# Improving a nanobody against the YigZ family protein from Ureaplasma, one mutation at a time

The chemical problem here is a patch of target that offers several surfaces at once. The target is a YigZ family protein from Ureaplasma, and the chain used may be only one domain of it. Part of the site is helical: Met80, Leu83 and Leu87 give a greasy surface, broken up by polar Asn84 and edged by the positive charges of Lys88 and Lys117. Beside it run strands carrying Tyr4, Arg57, Val64 and Ile66. A binder has to bury the oily parts without leaving polar or charged groups poorly matched.

Target sequence: MQTYKTIKQNKQNKYNVNKSNFYGFLYPVSNADQIAAYLDELRRIYYDATHIVYAYRYWSGEEVIIKADDDNEPKNSAGMMILNNLLKYDLVNNMICIVRYFGKVKLGLSKLKNVYKNVSEQIILDSQIDNLVIKYPYKIRVHLTNMAQFDRFVNQDLTLEIGDKYQENGFLIVQCYSAYLYEPISKDNWSIWPFENSNN

The binder is a nanobody, a single antibody domain that makes most of its contacts through three loops, CDR1 to CDR3. Residues are numbered sequentially along the chain, not by an antibody scheme.

Starting nanobody: QVQLQESGGGLVQPGGSLRLSCAASGSISSFDWNGWYRQAPGKQRELVAAISSDGEPNYADSVKGRFTISRDNAKNTVYLQMNSLKPEDTAVYYCTAYDDEEEELYWGQGTQVTVSS

Here is the predicted structure of the unmutated complex.
């Protein structure tokens, strides 16, 4: 139902123009804590860099969260170019960071924008792009005498992934994941309801 | 030459709502994405929301669940519905449009939003 693209491995590249060095980094990310951790590590390693520019897109569990940060580069020259590539390639659950060491030769605004565009695009193109299907967690509670209904449900939802299962008081309790949005149902022999994870 | 003009800003109490509009002089369907930035006094400009050419909305973490971006291609207009407004939302809001082929990011003039008691 809701699908994106994603890159599941860290990637790096390097680009040199007019004695400026640009180091590109692509990370899989799914929350703000991971983003902060990667940025903190880059700031520690590249403590003397002129700029660390970044953009990201990730699925929060409800919507796609975005940011573009120029780190004091000229107005909209850097972070936006990275974000444009994340949007162009439909990448979600990724952050791209570009570390810049200023050379002795100033780049004009147009050329600087092109460098950030090209570095971020090339790191994407050098990566293995996978499909990202958004799936929602559910719990099903089905009475063991009503397993035919459970079997029909599984057969009707081709996106369904079955997780943990256990039996309790004559019921099968099933954790599963579906690309479809189901409304909660609570009946004597059959229940399905959303299962929220505290670590979105 | 694309021109963007925002409207709908103003003064509103905390918890209130506003709807911003951005009228474009050309077809908005020709852009790779349309969006909204804001800039508060003394702060760097930040992306608030973006909508791709296929209609997929994206939001900054600070506004998720409260703001809704949409567009009407027939009216060449992009909207930002802002609900549950907070004093931290006080800023000048800028409409934007990006054309990858021209490598151009277009900006409106900005509209002031003030959230205050």
């Amino acid at each position: 139902m809701q699908t994106y693209k994603t890159i599941k491995q860290n990637k790096q590249n390097k680009y040199n123009v007019n004695k400026s060095n640009f180091y590109g980094f692509l990370y899989p990310v799914s929350n703000a804590d991971q983003i902060a951790a990667y940025l903190d590590e880059l700031r520690r390693i590249y403590y003397d860099a002129t700029h660390i520019v970044y953009a990201y897109r990730y699925w929060s569990g409800e919507e796609v969260i975005i940011k573009a940060d120029d780190d004091n580069e000229p107005k909209n020259s850097a972070g936006m170019m990275i974000l444009n590539n994340l949007l162009k390639y439909d990448l979600v659950n990724n952050m791209i960071c570009i570390v810049r060491y200023f050379g002795k030769v100033k780049l004009g605004l147009s050329k600087l924008k092109n460098v950030y565009k090209n570095v971020s695009e090339q790191i994407i193109l050098d990566s293995q792009i996978d499909n990202l299907v958004i799936k929602y967690p559910y719990k099903i509670r089905v009475h063991l005498t009503n397993m035919a209904q459970f079997d029909r449900f599984v057969n009707q939802d081709l996106t369904l992934e079955i997780g943990d299962k256990y039996q309790e008081n004559g019921f099968l309790i099933v954790q599963c994941y579906s690309a479809y949005l189901y409304e909660p149902i609570s009946k004597d022999n059959w229940s399905i309801w959303p299962f929220e994870n505290s670590n979105n | 030459q694309v021109q963007l003009q925002e409207s709908g800003g103003g003064l509103v109490q905390p918890g209130g709502s506003l709807r911003l509009s951005c009228a474009a002089s050309g077809s908005i369907s020709s852009f790779d994405w349309n969006g909204w930035y804001r800039q508060a006094p003394g702060k760097q400009r930040e992306l608030v929301a973006a909508i791709s050419s296929d209609g997929e909305p994206n939001y900054a973490d600070s506004v998720k669940g409260r703001f809704t971006i949409s567009r009407d291609n027939a009216k060449n207009t992009v909207y930002l519905q802002m609900n549950s407004l907070k004093p931290e939302d006080t800023a000048v809001y800028y409409c934007t449009a990006y054309d990858d082929e021209e490598e151009e990011l277009y900006w409106g003039q900005g509209t002031q939003v003030t959230v205050s008691s």

In the starting model, the binder's Trp33 (CDR1) sits over target Met80, Asn84 and Leu87. CDR2 runs along the strands, where binder Asn58 hydrogen-bonds to target Arg57 and Tyr59 pairs backbone to backbone with Val64 and Ile66. CDR3 covers the helices and brings acidic residues to the target's lysines.

Structures and outcomes alike are computed, not measured, so an experiment could disagree with any of them. Each candidate below is compared with the working design, meaning the best one so far.

## Leu105 to Val

With Leu105 to Val, the binder is predicted to bind the target more tightly, so the mutation is kept. Position 105 is near the end of CDR3, facing the helices. Leu105 rests against target Met80, and Val105 does the same with a smaller side chain. The visible difference is next door, where the binder's Trp107 now also reaches Met80. A plausible reading is that the slimmer residue leaves more room for the large aromatic ring on the same greasy spot.

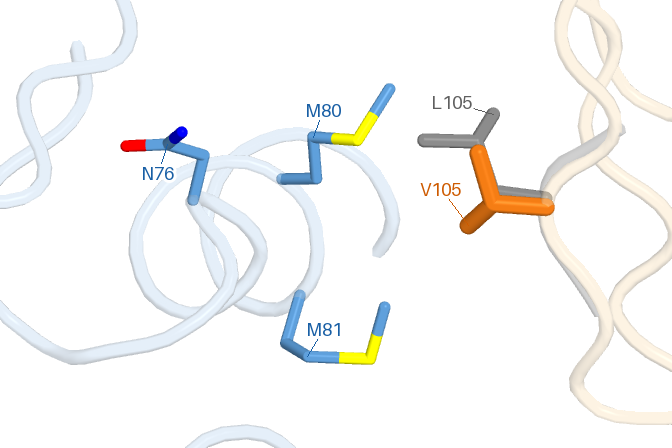
Close-up of Leu105 to Val, with the old side chain in gray, the new one in orange and target residues Asn76, Met80 and Met81 in blue. Each close-up shows one of several predicted models, with close polar atoms joined by dashes; only those that persist from model to model count as bonds in the text.

## Ser52 to Thr

If Ser52 to Thr goes ahead, the working design is expected to be outperformed as a binder of the target, and the threonine is carried forward. Residue 52 is in CDR2. Ser52 has no lasting contact with the target, while Thr52 just grazes target Leu87. Threonine keeps serine's hydroxyl and adds a methyl group, which probably suits an oily leucine. The new contact is faint, though, so it explains the gain only in part.

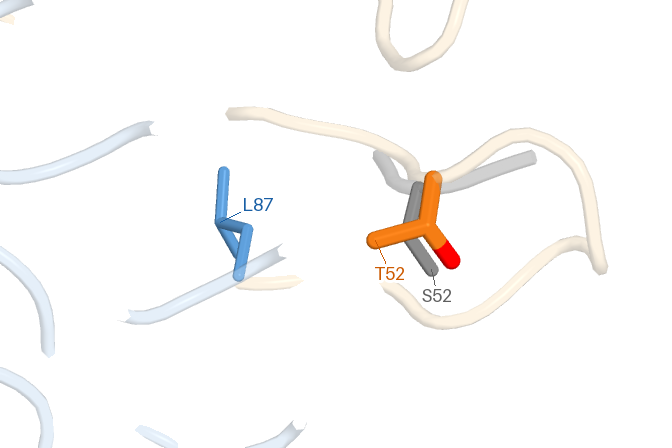
Close-up of Ser52 to Thr, with target residue Leu87.

## Glu56 to Lys

After Glu56 to Lys, the binder likely binds tighter, according to the prediction, and the lysine joins the working design. This CDR2 mutation reverses a charge. Glu56 hydrogen-bonds to target Tyr4. Lys56 lies against Tyr4 instead, hydrogen-bonds through its side chain to the backbone of target Thr3, and forms a salt bridge with target Asp90. There is a cost elsewhere, as the binder's Tyr98 loses its contact with Met81 and its hydrogen bond to Asn84. The likely reason for the net gain is charge: a positive side chain complements Asp90, and a negative one cannot.

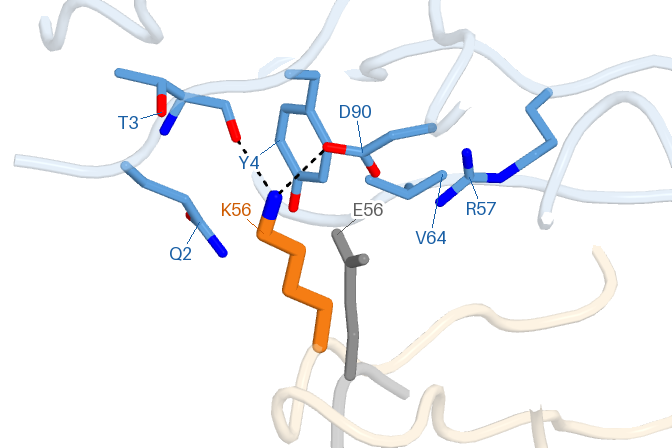
Close-up of Glu56 to Lys, with target residues Gln2, Thr3, Tyr4, Arg57, Val64 and Asp90.

## Asp100 to Gln

Mutant Asp100 to Gln; predicted target binding preserved. The working design keeps its aspartate. Asp100, in CDR3, makes a salt bridge with target Lys88. Gln100 has no charge to offer and simply lies against the same lysine, while the binder's Tyr98 regains a hydrogen bond to target Asn84. Perhaps that regained bond offsets the lost ion pair, or perhaps the ion pair contributes little in the model. The contacts can't separate the two.

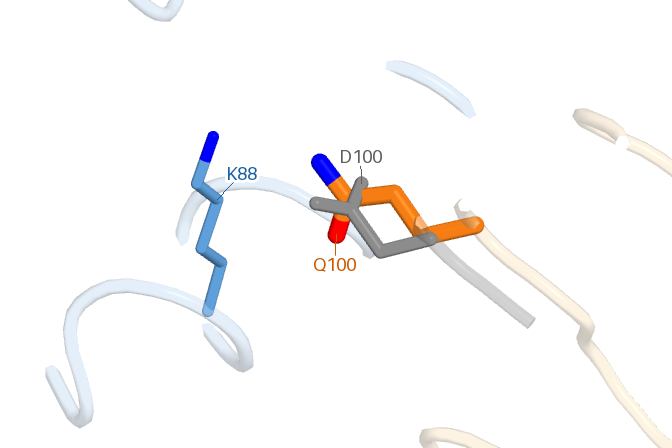
Close-up of Asp100 to Gln, with target residue Lys88.

## Tyr98 to Val

Carrying Tyr98 to Val, the binder is predicted to be unchanged in binding compared with the working design, which stays as it is. Tyr98 is a CDR3 residue whose ring lies against target Asn84. Val98 is much smaller and only brushes Met80 and Asn84. Meanwhile the binder's Asp100 picks up a hydrogen bond to Asn84, which may make up for the lost ring.

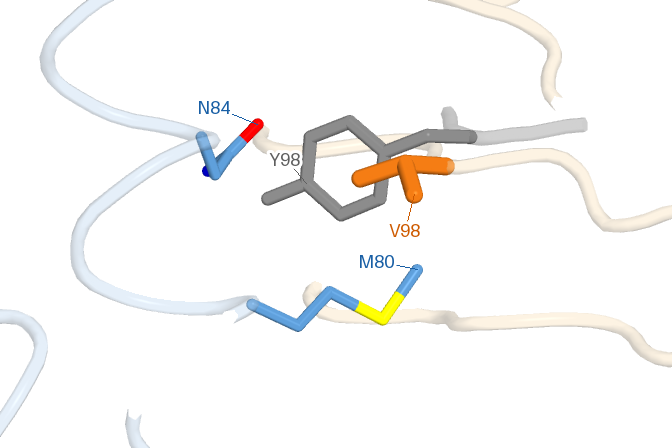
Close-up of Tyr98 to Val, with target residues Met80 and Asn84.

## Lys56 to Met

Following Lys56 to Met, the complex with the target is predicted to be less stable, so Lys56 stays. This revisits the CDR2 position that changed from glutamate. Methionine is also long and flexible, and it still rests against target Tyr4, with Gln2 as a new neighbor. What disappears is the hydrogen bond to the backbone of Thr3 and the salt bridge with Asp90. Since reach and greasy contact are largely retained, the loss most likely comes from the missing charge and polarity.

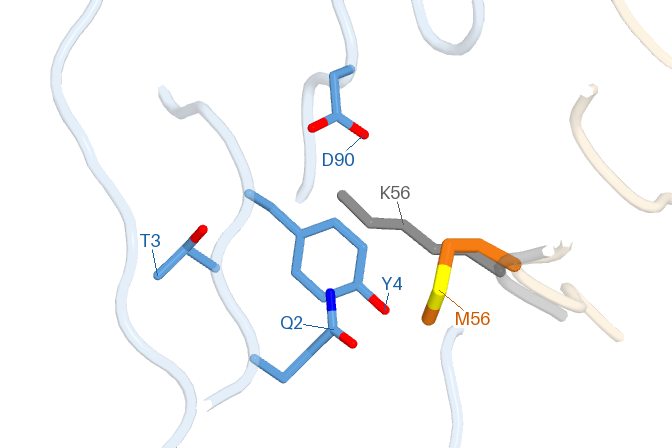
Close-up of Lys56 to Met, with target residues Gln2, Thr3, Tyr4 and Asp90.

## Asn58 to Ser

With Asn58 to Ser, the binder is predicted to bind the target just as tightly, and the asparagine is retained. Position 58 is in CDR2, over the strands. Asn58 hydrogen-bonds to target Arg57 and nestles against Val64 and Ile66. Ser58 does all of this too, and the binder's Trp33 gains a contact with target Leu83. The simplest inference is that a small polar side chain is enough to fill the same role.

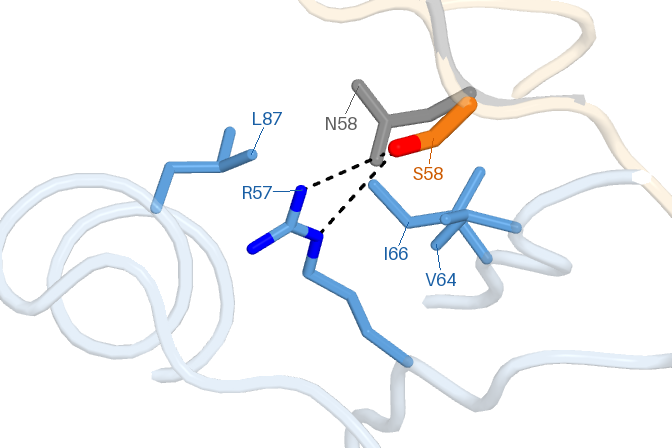
Close-up of Asn58 to Ser, with target residues Arg57, Val64, Ile66 and Leu87.

## Asn58 to Leu

If Asn58 to Leu goes ahead, the working design is expected to remain the better binder of the target, and by a large margin. Asn58 stays. Leucine looks reasonable on paper, because Val64 and Ile66 are greasy, and Leu58 does stay in contact with both. But it cannot hydrogen-bond to target Arg57, and the binder's Lys56 also loses its hydrogen bond to the backbone of Thr3. My inference is that a bulky, nonpolar side chain sits badly beside a charged arginine and disturbs its surroundings.

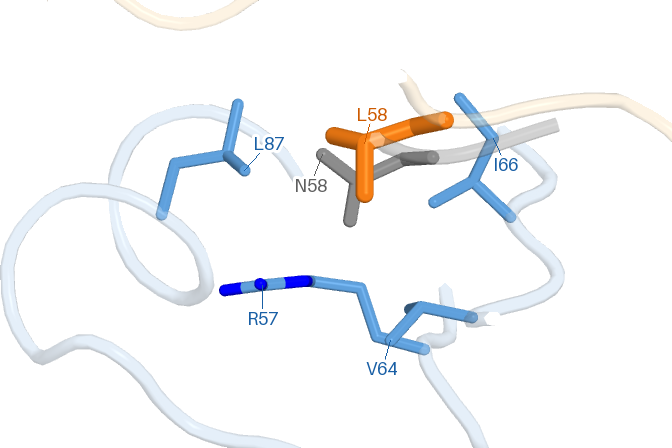
Close-up of Asn58 to Leu, with target residues Arg57, Val64, Ile66 and Leu87.

## Tyr98 to His

After Tyr98 to His, the binder likely binds as before, by prediction, and the working design is unchanged. The smaller aromatic ring moves from target Asn84 to Met80. Several contacts elsewhere vanish: binder Tyr37 with Met80, Gln44's hydrogen bond to Asn72, and Asp100's salt bridge with Lys88. Nothing in the contacts explains why so many losses come without a predicted penalty.

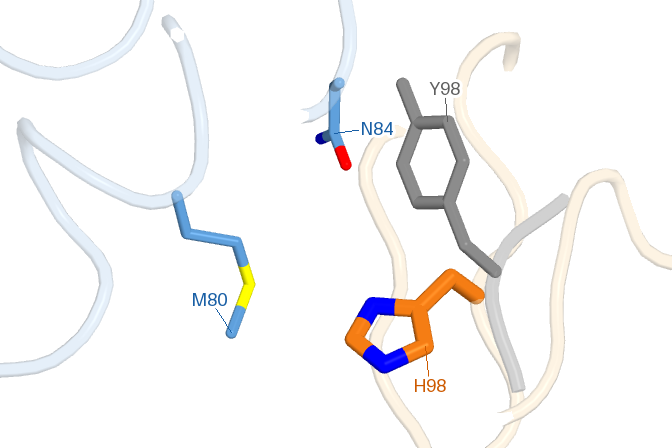
Close-up of Tyr98 to His, with target residues Met80 and Asn84.

## Pro57 to Arg

Mutant Pro57 to Arg; predicted target binding preserved, and the proline stays. Residue 57 lies in CDR2 between two positions that do touch the target firmly, yet its own contact is marginal. Pro57 skims target Val64, and so does Arg57 of the binder (not to be confused with the target's Arg57). The long, positive side chain finds no new partner, which probably explains why little changes.

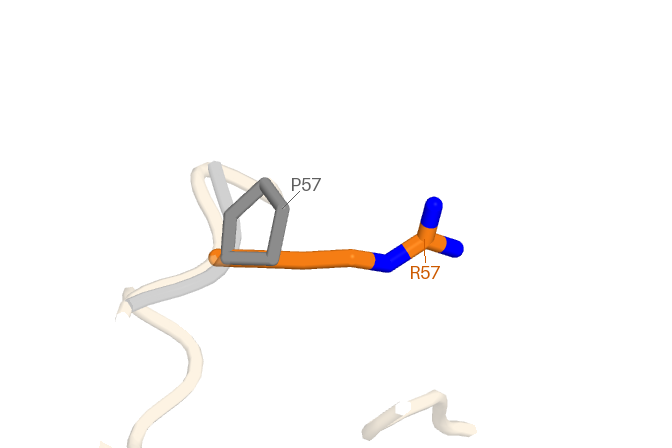
Close-up of Pro57 to Arg, where no target residue is close enough to be drawn.

## Asn58 to Gly

Carrying Asn58 to Gly, the binder is predicted to be unchanged in binding against the working design, which keeps Asn58. Glycine has no side chain, so the hydrogen bond to target Arg57 goes, and only light contact with Val64 and Ile66 remains. Nearby, binder Trp33 gains contact with Asn84, Leu47 with Lys67, and Lys56 with Asp90. Those gains may compensate. The comparison with leucine is useful: both lack the hydrogen bond, so its absence alone is unlikely to explain leucine's large drop.

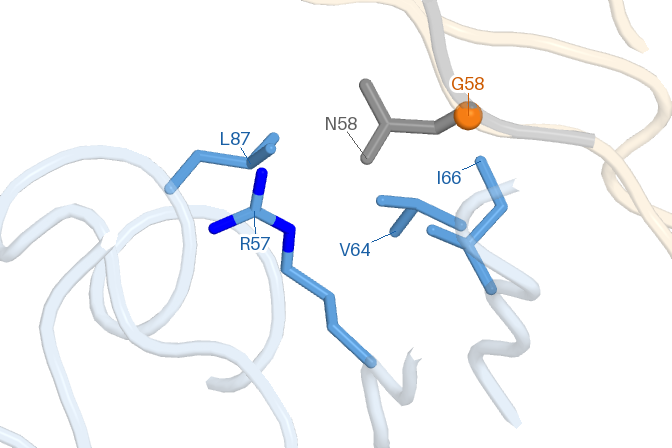
Close-up of Asn58 to Gly, with target residues Arg57, Val64, Ile66 and Leu87.

## Glu103 to Asp

Following Glu103 to Asp, the complex with the target is predicted to be equally stable, and Glu103 remains. This CDR3 glutamate forms a salt bridge with target Lys117. Aspartate keeps the negative charge on a shorter side chain. The salt bridge is lost, leaving only glancing contact with Met81, Lys113, Asn114 and Lys117. Perhaps a negative charge among these lysines is still favorable without a close pairing.

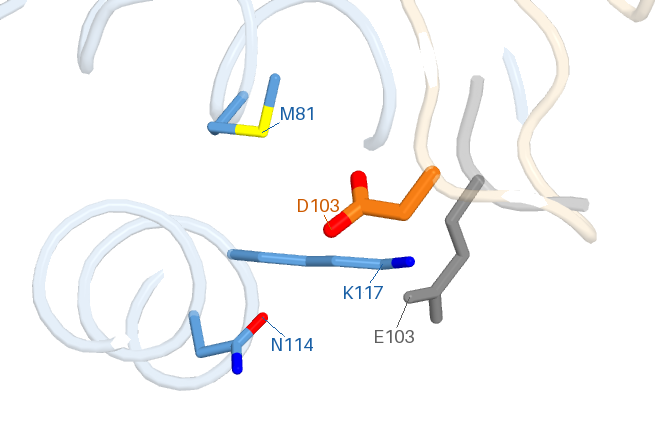
Close-up of Glu103 to Asp, with target residues Met81, Asn114 and Lys117.

## Val105 to Ile

With Val105 to Ile, the binder is predicted to bind the target just as tightly, so Val105 stays. Isoleucine has the same branching next to the backbone and is slightly larger. Both residues rest against target Met80, and no other contact changes. Similar shape and the same greasy character probably account for the tie.

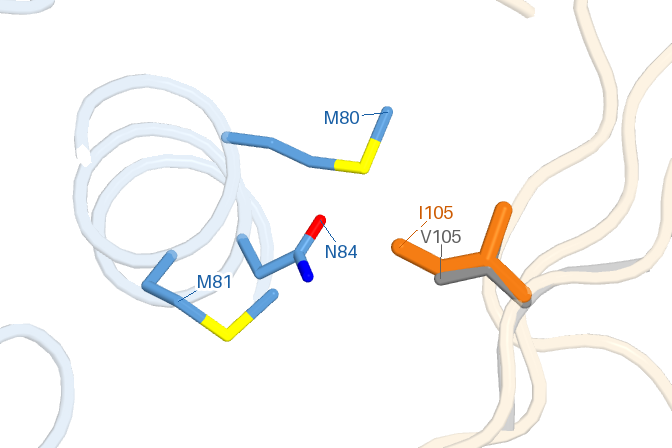
Close-up of Val105 to Ile, with target residues Met80, Met81 and Asn84.

## Lys56 to Ser

If Lys56 to Ser goes ahead, the working design is predicted to be the better binder of the target, and the lysine is kept. Ser56 is polar but short and uncharged. It loses the hydrogen bond to the backbone of Thr3 and the salt bridge with Asp90, leaving a light touch on Gln2 and Tyr4. Polarity alone, it seems, doesn't replace lysine's reach and charge.

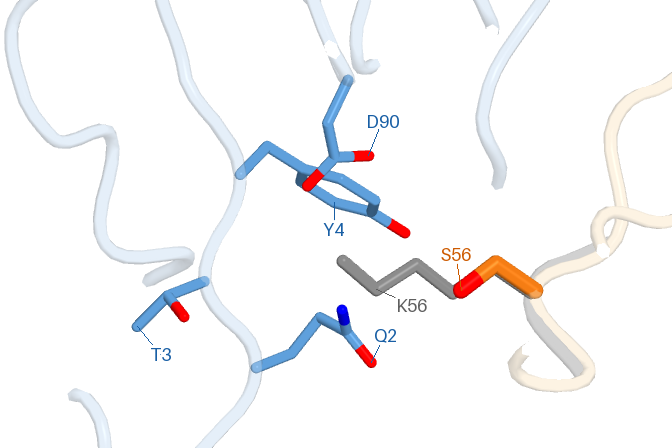
Close-up of Lys56 to Ser, with target residues Gln2, Thr3, Tyr4 and Asp90.

## Tyr98 to Phe

After Tyr98 to Phe, the binder likely binds as before, according to the model, and Tyr98 stays. Phenylalanine is tyrosine without the hydroxyl. Its ring still lies against target Asn84 and also meets Met81, while the binder's Asp100 gains a hydrogen bond to Asn84. The hydroxyl is probably not essential here.

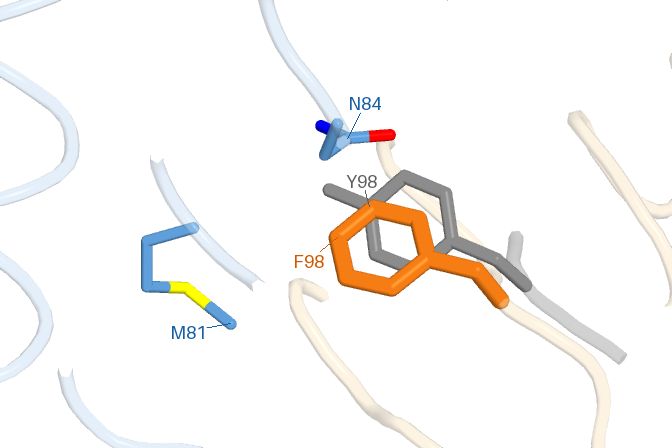
Close-up of Tyr98 to Phe, with target residues Met81 and Asn84.

## Where the design ends up

The best design carries Leu105 to Val, Ser52 to Thr and Glu56 to Lys, and is predicted to be a far better binder than the starting nanobody.

Final nanobody: QVQLQESGGGLVQPGGSLRLSCAASGSISSFDWNGWYRQAPGKQRELVAAITSDGKPNYADSVKGRFTISRDNAKNTVYLQMNSLKPEDTAVYYCTAYDDEEEEVYWGQGTQVTVSS

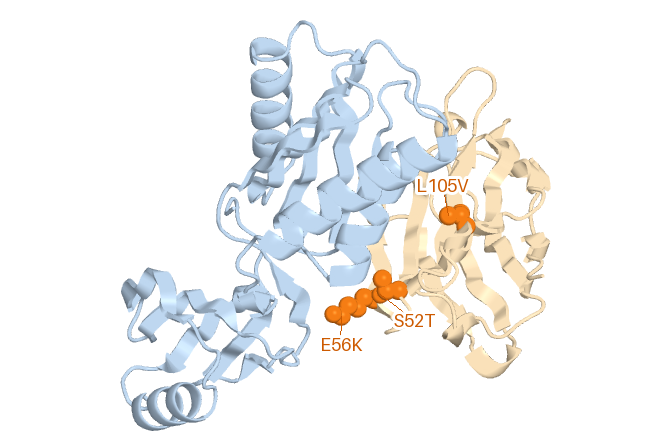
The whole final complex, with the target in pale blue, the binder in pale orange and the side chains that differ from the start as orange spheres.

## What this target wants from a binder

The clearest lesson is at binder position 56. The predictions favor lysine, which combines reach, a positive charge for target Asp90 and a hydrogen bond to the backbone of Thr3. Glutamate, methionine and serine all fare worse, so avoid losing either the charge or the length.

At position 58, over Arg57, Val64 and Ile66, asparagine, serine and glycine come out level, while leucine is much worse. Keep this residue small or polar, and don't let the greasy neighbors tempt you into a bulky nonpolar one.

Facing Met80, position 105 favors a compact, branched, greasy side chain: valine beats leucine and ties with isoleucine. Position 52 prefers threonine to serine, perhaps for the extra methyl near Leu87.

Other positions are more forgiving. Position 98 accepts tyrosine, phenylalanine, histidine or valine, and position 57 accepts proline or arginine. Near the lysines, aspartate and glutamine tie at position 100, as do glutamate and aspartate at 103, so neither salt bridge looks indispensable in the model. A positive charge at either place is untested and would risk repulsion.

Trp33, Leu47, Tyr59 and Trp107 also carry much of the modelled interface, but none was varied, so keeping them is a cautious choice and not a tested rule.